Binder mutations against a fungal bHLH domain-containing protein

Target, from Fungi incertae sedis: MTNSNSTNSNNNNNTTELRRQIHIQSEQKRRAQIKCGFEELRNELPTCLNKKMSKVALLHRTVQHIQHLKSSQITILTELERLVQENEQLKRFQQTVVQKQVMDNMYPIQ

Starting minibinder, 91 residues: MIELIRERKRLAAILFDLVKEPMDDIIRRRRRGGDDDVDDDDRELKAVYQALKKLASRELENAESQLKVIREFSNGGDDDDSIRRFIRAFR

Folding the sequences together gives this model.
């Protein structure tokens, strides 16, 4: 529609222009939300700070970072499991030493 | 370890908010012209957003489940059997 439609009805033109501005503002708000979300991702990913990156590349980097955090957690769990095994081996050795000392002190006949 | 899970959850929440509603609106605007007019970059962006939506939803669920496991472990003992049960439940 052209500006010539503004001469047909002032009340309808005000409502139509208001609805048009609401649609424009809704689209600008959505673009601002998307831009803000990508800025939040850059702040969470220091390696991406101040870099020109496509939105697809930034999203891919975010997935990679999540996977990196998951790998770090696996590494921590693996070390915890190793420490549990080491602690069990040390407890068995300690029990062997205590049993030998108890047997030497308490078993003169058997 | 709690801080790693919290960071995963925060990143997943940002991804979910970023791709859930704005992705649908972006894709719908581009597709109003018809599928024949969708270029390869828009098709790739749609596929990336769909994959990210699935990943973000899964990561939010996984992070919340792992936080629940940590709460249950803090109520239990620190013996080797308790730690092994924790590792199994966490994985």
């Amino acid at each position: 529609m052209t500006n010539s439609n503004s001469t047909n009805s002032n009340n309808n033109n005000n409502t139509t222009e208001l609805r048009r501005q609401i649609h424009i503002q809704s689209e600008q708000k959505r673009r601002a939300q998307i831009k803000c979300g990508f800025e939040e991702l850059r702040n969470e990913l220091p390696t991406c700070l101040n870099k020109k990156m496509s939105k697809v590349a930034l999203l891919h980097r975010t997935v990679q970072h999540i996977q990196h955090l998951k790998s770090s957690q696996i590494t921590i769990l693996t070390e915890l499991e190793r420490l549990v095994q080491e602690n069990e081996q040390l407890k068995r050795f300690q029990q062997t030493v205590v049993q030998k000392q108890v047997m030497d002190n308490m078993y003169p006949i058997q | 370890m709690i801080e790693l899970i919290r960071e995963r959850k925060r990143l997943a929440a940002i991804l979910f908010d970023l791709v859930k509603e704005p992705m649908d609106d972006i894709i719908r605007r581009r597709r109003r012209g018809g599928d024949d007019d969708v270029d390869d970059d828009d098709r790739e962006l749609k596929a990336v957003y769909q994959a990210l939506k699935k990943l973000a939803s899964r990561e939010l669920e996984n992070a919340e489940s792992q936080l629940k496991v940590i709460r249950e472990f803090s109520n239990g003992g620190d013996d080797d059997d308790s730690i092994r049960r924790f590792i199994r439940a966490f994985r």

The site ran along the target's helices, with a hydrophobic stretch from I34 and F38 through L59 and I66 to L77 and V84, bordered by charged residues such as E44 and K70. Binder helix 1 covered much of it, helix 2 met its middle, and helix 3 lay along its C-terminal end. All structures and effects on binding described here came from computation, not experiment. The starting design served as the first lead.

Round 1. L15H replaced a helix 1 leucine that rested against target T62. The sequence containing it was predicted to bind more loosely. No reliable binding pose emerged, probably because a polar imidazole suited the largely hydrophobic surroundings poorly.

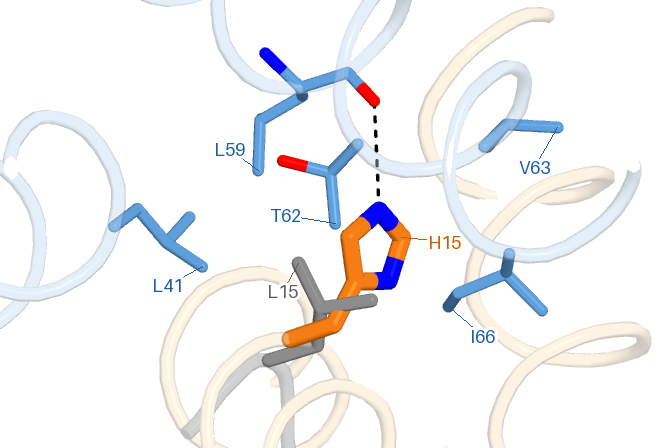
L15H near target L59, T62 and I66, with the old side chain gray, the new one orange and target residues blue. Each close-up shows one of several predicted models, with close polar atoms joined by dashes; the text goes by what most predictions agree on, which may be fewer bonds.

Round 2. R84Y changed a helix 3 arginine that touched target V84 and formed a salt bridge with target E88. Modeling suggested that the binder retained its affinity, and the lead stood. Tyrosine kept the valine contact without the salt bridge, so that charge pair appeared dispensable.

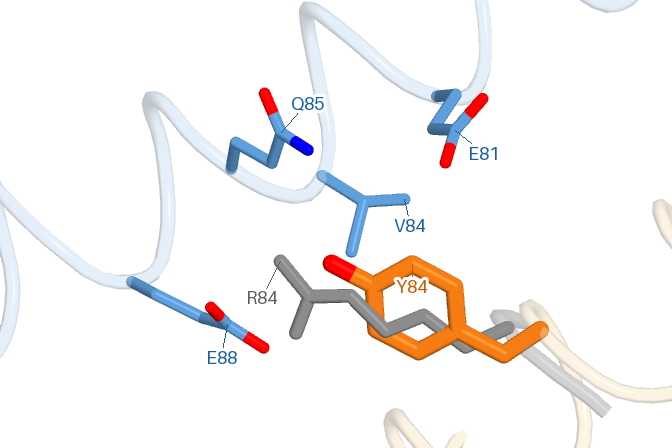
R84Y beside target V84 and E88.

Round 3. L18H/E21W altered a leucine nestled among target I34, G37, F38 and L41, and a glutamate that grazed target R30. The pair was expected to weaken the complex. The model found no dependable pose. Putting histidine into a hydrophobic patch was a plausible cause, though the bulky tryptophan may have contributed.

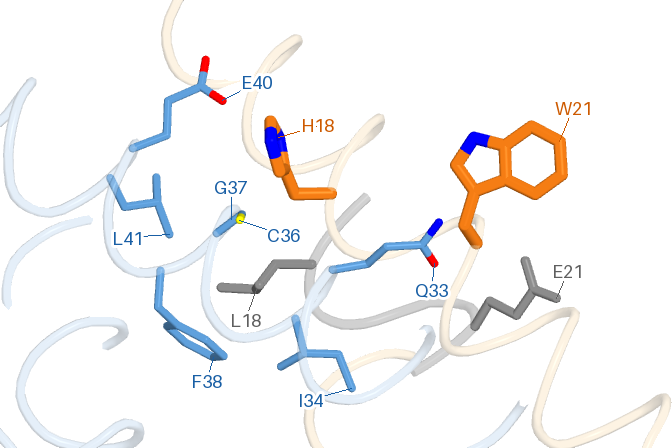
L18H/E21W near target I34, G37, F38 and L41.

Round 4. R8N/L52R/F86M changed all three helices. Binder R8 had lain against target L69 and K70 and hydrogen-bonded to Q73, while binder L52 and F86 had touched target L59 and L80, respectively. With these mutations, the binder likely ranked below the current lead. Its placement became uncertain. Asparagine's shorter reach or a new charge against target L59 could have been responsible, but no mutation was tested alone.

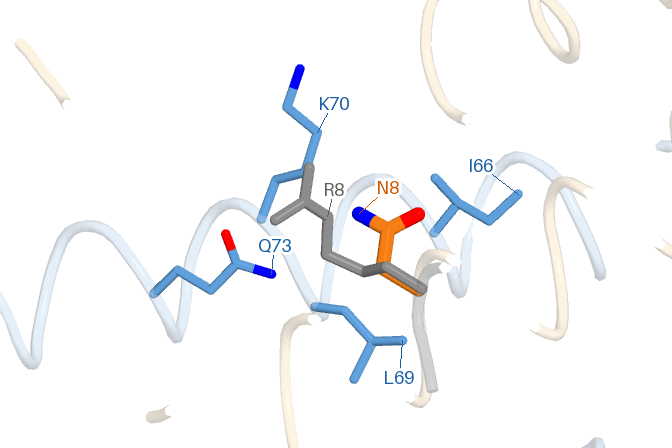
R8N near target L69, K70 and Q73.

Round 5. R8D/L18A shortened both the arginine reaching target Q73 and the leucine in the patch around target F38. Per the model, this probably lowered affinity sharply. No convincing pose remained. Alanine would fill little of the patch, and aspartate would lack arginine's reach, so either could have mattered.

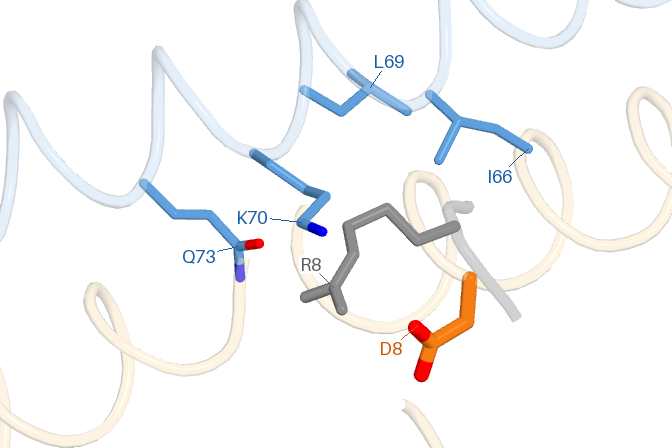
R8D near target L69, K70 and Q73, with the variant laid onto the earlier design's pose.

Round 6. P22L/N62E replaced a helix 1 proline touching target I34 and a helix 2 asparagine with no steady partner. The resulting sequence was predicted to bind more tightly and became the current lead. Binder L22 reached target F38 as well as I34, binder E62 formed a salt bridge with target K70, and binder L15 gained contact with target L59. Wider hydrophobic coverage, a more regular helix without proline and the new charge pair may each have helped.

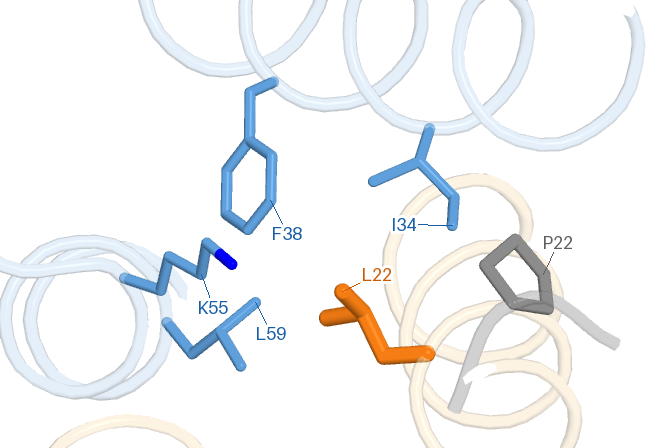
P22L near target I34 and F38, with the old binder laid onto the new pose.

Round 7. E59R reversed the charge of a helix 2 residue that lay on target I66 and paired with target K70. Modeling suggested little change in affinity, and the mutation was not kept. Arginine still touched target I66, although it now faced a like charge. Binder E62 may have been enough of a partner for the lysine.

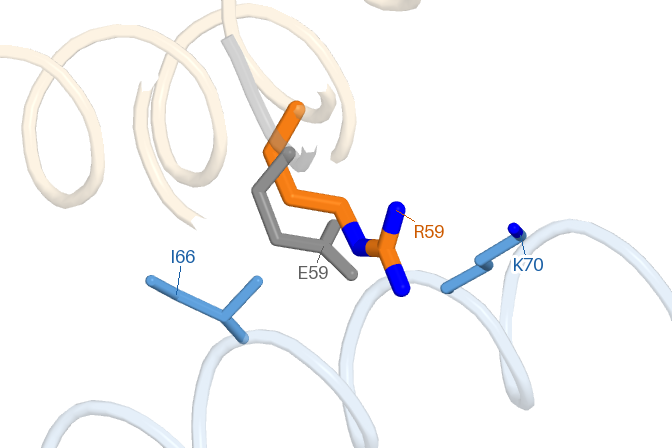
E59R beside target I66 and K70.

Round 8. E7D/L15N/E44L changed binder E7, which touched target L69 near target E44; binder L15, on target L59; and binder E44, on target V56. The combination was expected to weaken the complex greatly. It yielded no trustworthy pose. A polar residue at position 15 was again a suspect, as in round 1, though the other mutations could have added to the loss.

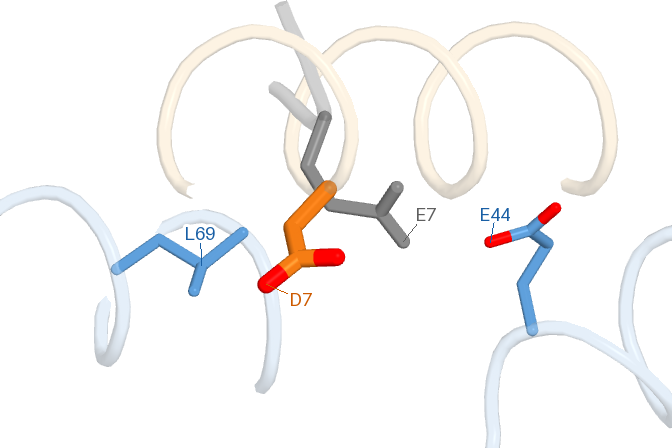
E7D near target E44 and L69, with the variant laid onto the earlier design's pose.

Round 9. M1L replaced the N-terminal methionine, which spanned target Q73, I76 and L77. With leucine there, the binder likely ranked below the current lead. The side chain kept target Q73 and I76 but missed L77, and binder helix 3 lost some packing. Methionine's longer, unbranched chain seemed to fit this spot better.

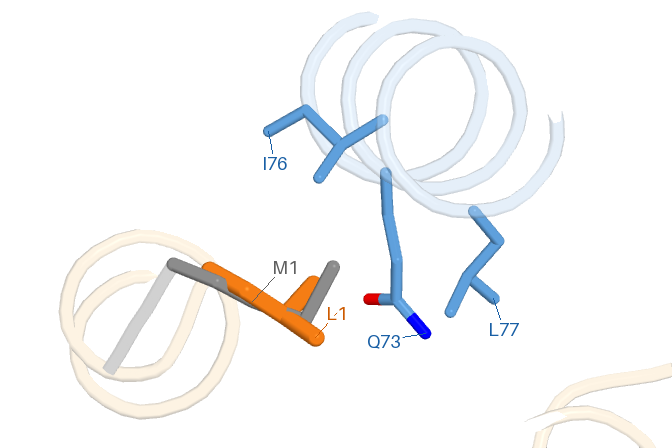
M1L beside target Q73, I76 and L77.

Round 10. D80N neutralized a helix 3 aspartate that hydrogen-bonded to target N87 and paired with target K91. Per the model, this probably did not alter affinity, and the lead stayed. Asparagine preserved the hydrogen bond and settled against target V84 and E88, perhaps offsetting the lost salt bridge.

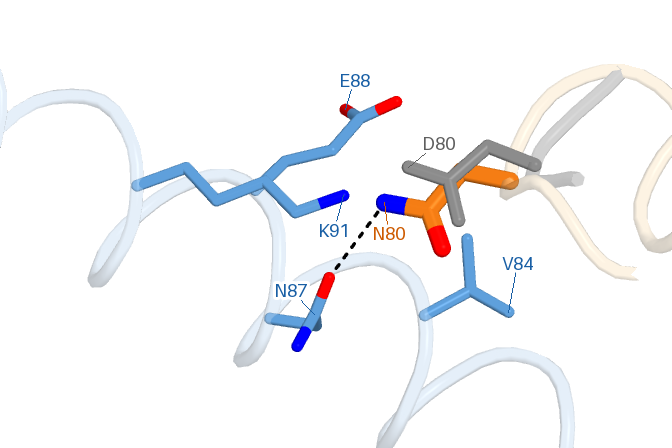
D80N among target V84, N87, E88 and K91.

Round 11. R91I replaced the C-terminal arginine, a salt-bridge partner of target E81. The sequence containing it was predicted to bind about as tightly and was set aside. Isoleucine found no steady partner, and binder D80 also lost its polar contacts, suggesting that these peripheral interactions contributed little.

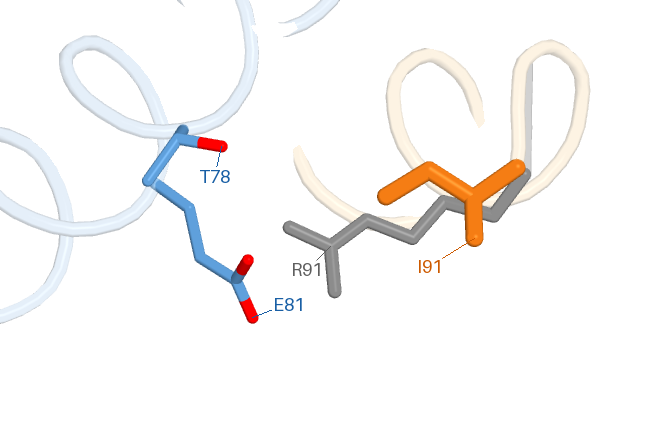
R91I near target T78 and E81.

Round 12. I14L/D80S changed an isoleucine lying on target E40 and L41, and the aspartate that met target N87 and K91. Modeling suggested that affinity held steady, so neither was carried forward. Leucine made the same contacts as isoleucine, while serine hydrogen-bonded to target E88 instead. Both positions appeared to tolerate modest changes.

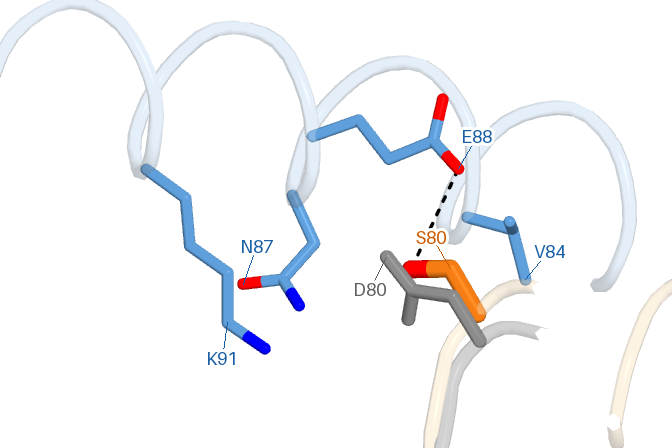
D80S near target N87, E88 and K91.

Round 13. L11A/E21D/R91M replaced a leucine touching target E44, T62, H65 and I66, a glutamate on target I34, and the arginine paired with target E81. The set was expected to strengthen the complex and became the current lead. Binder A11 retained only target I66, binder D21 hardly reached target I34, and binder M91 had no steady partner. Those losses did not explain the gain. Elsewhere, binder L15 picked up target T62 and binder R28 paired with target E27, so helix 1 may have seated better, but no single mutation could be credited.

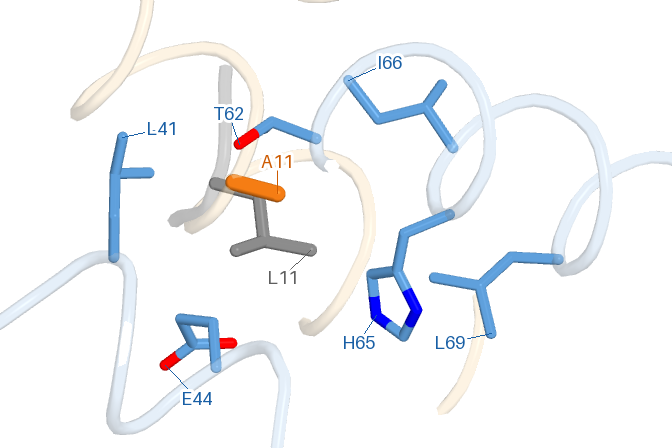
L11A among target E44, T62, H65 and I66.

Round 14. R10P/L22I/E44D changed the arginine paired with target E44, the leucine on target I34 and F38, and the binder's own E44, on target V56. With all three, the binder likely ranked far below the current lead. No pose could be assigned with confidence. Proline would remove a salt bridge and could distort helix 1, making it the leading suspect, though isoleucine and aspartate also favor helices less than the residues they replaced.

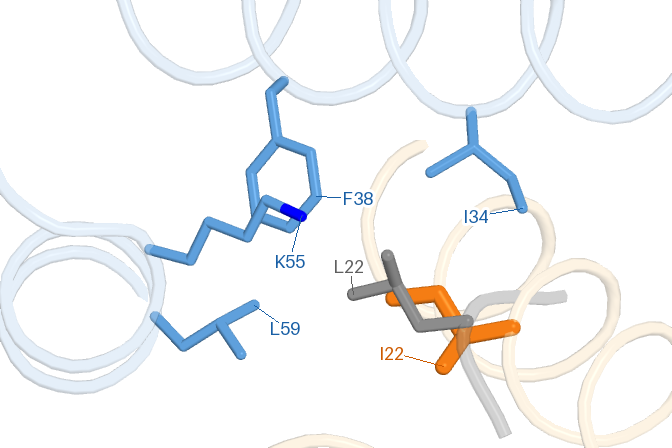
L22I near target I34 and F38.

Round 15. M1T put a short polar residue where methionine had covered target Q73, I76 and L77. Per the model, this probably cut affinity substantially. Threonine only brushed target I76, and binder L15 lost its contact with target L59. Together with M1L, this pointed to a need for hydrophobic reach at position 1.

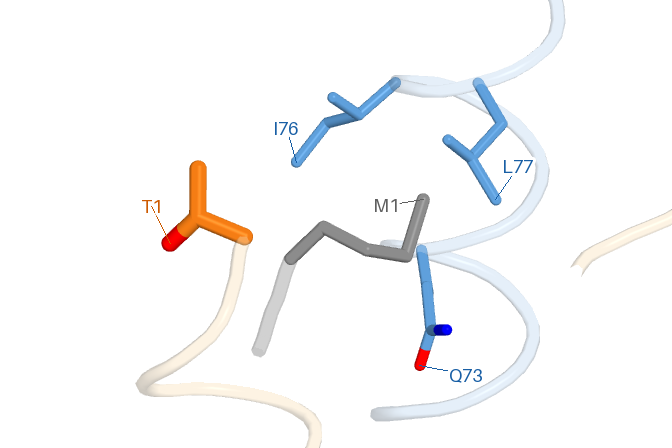
M1T near target Q73, I76 and L77.

Round 16. D25M replaced a helix 1 aspartate that touched target R30 and I34 while sitting near the like-charged target E27. The variant was predicted to bind more loosely. Methionine kept only target I34, and a salt bridge between binder D42 and target K55 disappeared. An acid near target R30 may have been worth more than relief from the repulsion.

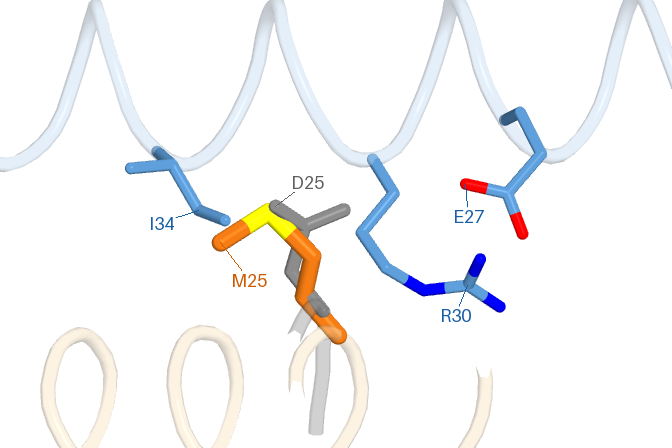
D25M beside target E27, R30 and I34.

Round 17. E7Y/D21I changed a glutamate that hydrogen-bonded to target H65 and touched L69, close to target E44, and an aspartate at the fringe of target I34. Modeling suggested that the binder lost affinity. Tyrosine kept target L69 but not the hydrogen bond, and isoleucine packed against target I34. Binder L15 and V19 both lost target L59, so the added bulk may have shifted helix 1.

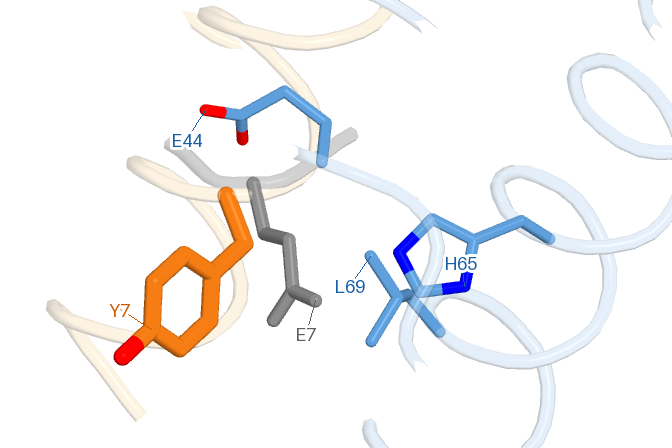
E7Y near target E44, H65 and L69.

Round 18. F90L replaced a helix 3 phenylalanine resting on target L77. This mutation was expected to strengthen the complex and was kept. Leucine held that contact and gained a backbone hydrogen bond to target Q73, while binder I87 also reached target L77. The smaller side chain probably let the end of the helix settle closer.

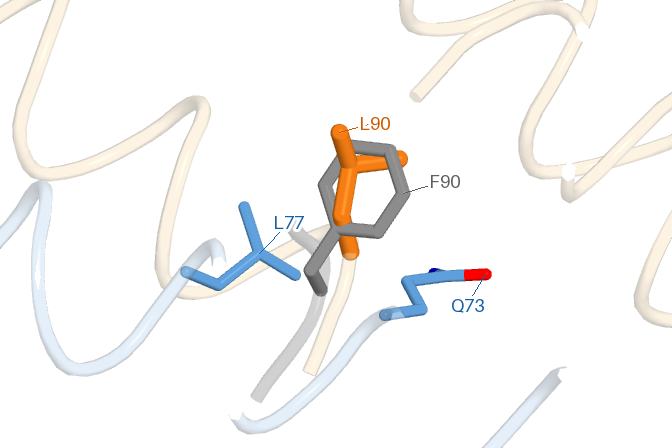
F90L beside target Q73 and L77.

The best design carried L11A/E21D/P22L/N62E/F90L/R91M. It was predicted to bind far better than the starting design, with a confidently modeled interface.

Final sequence: MIELIRERKRAAAILFDLVKDLMDDIIRRRRRGGDDDVDDDDRELKAVYQALKKLASRELEEAESQLKVIREFSNGGDDDDSIRRFIRALM

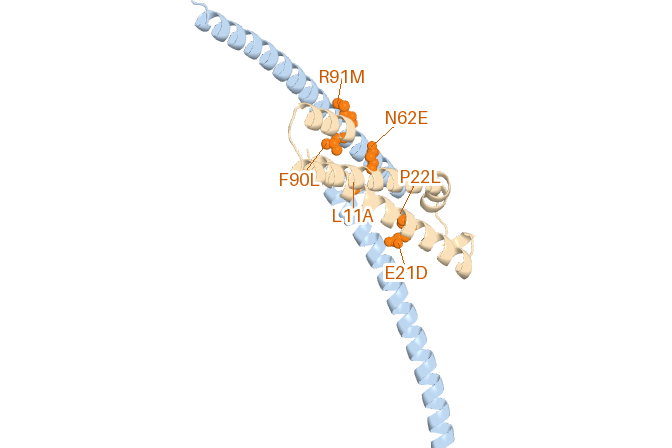
The final complex, with the target pale blue, the binder pale orange and side chains that differ from the start as orange spheres.

Overall, the predictions favored an intact helix 1 laying aliphatic side chains along the target's hydrophobic stretch: binder L18 and L22 over target I34 and F38, and binder L15 against target L59 and T62. Around target L77, they favored methionine at binder position 1 and leucine over phenylalanine at 90. Single mutations supported the choices at 1, 15 and 90, whereas those at 18 and 22, like the small alanine at 11, rested on combinations.

Among polar binder residues, the favored designs kept D25, held R8 near target Q73 and R10 near target E44, and offered E62 to target K70. Salt bridges from binder positions 59, 80, 84 and 91 each appeared dispensable. The predictions argued against polar residues at 15 and shorter ones at 1 and, less directly, against polar or small residues at 18, proline within helix 1, and added bulk at 7 and 21.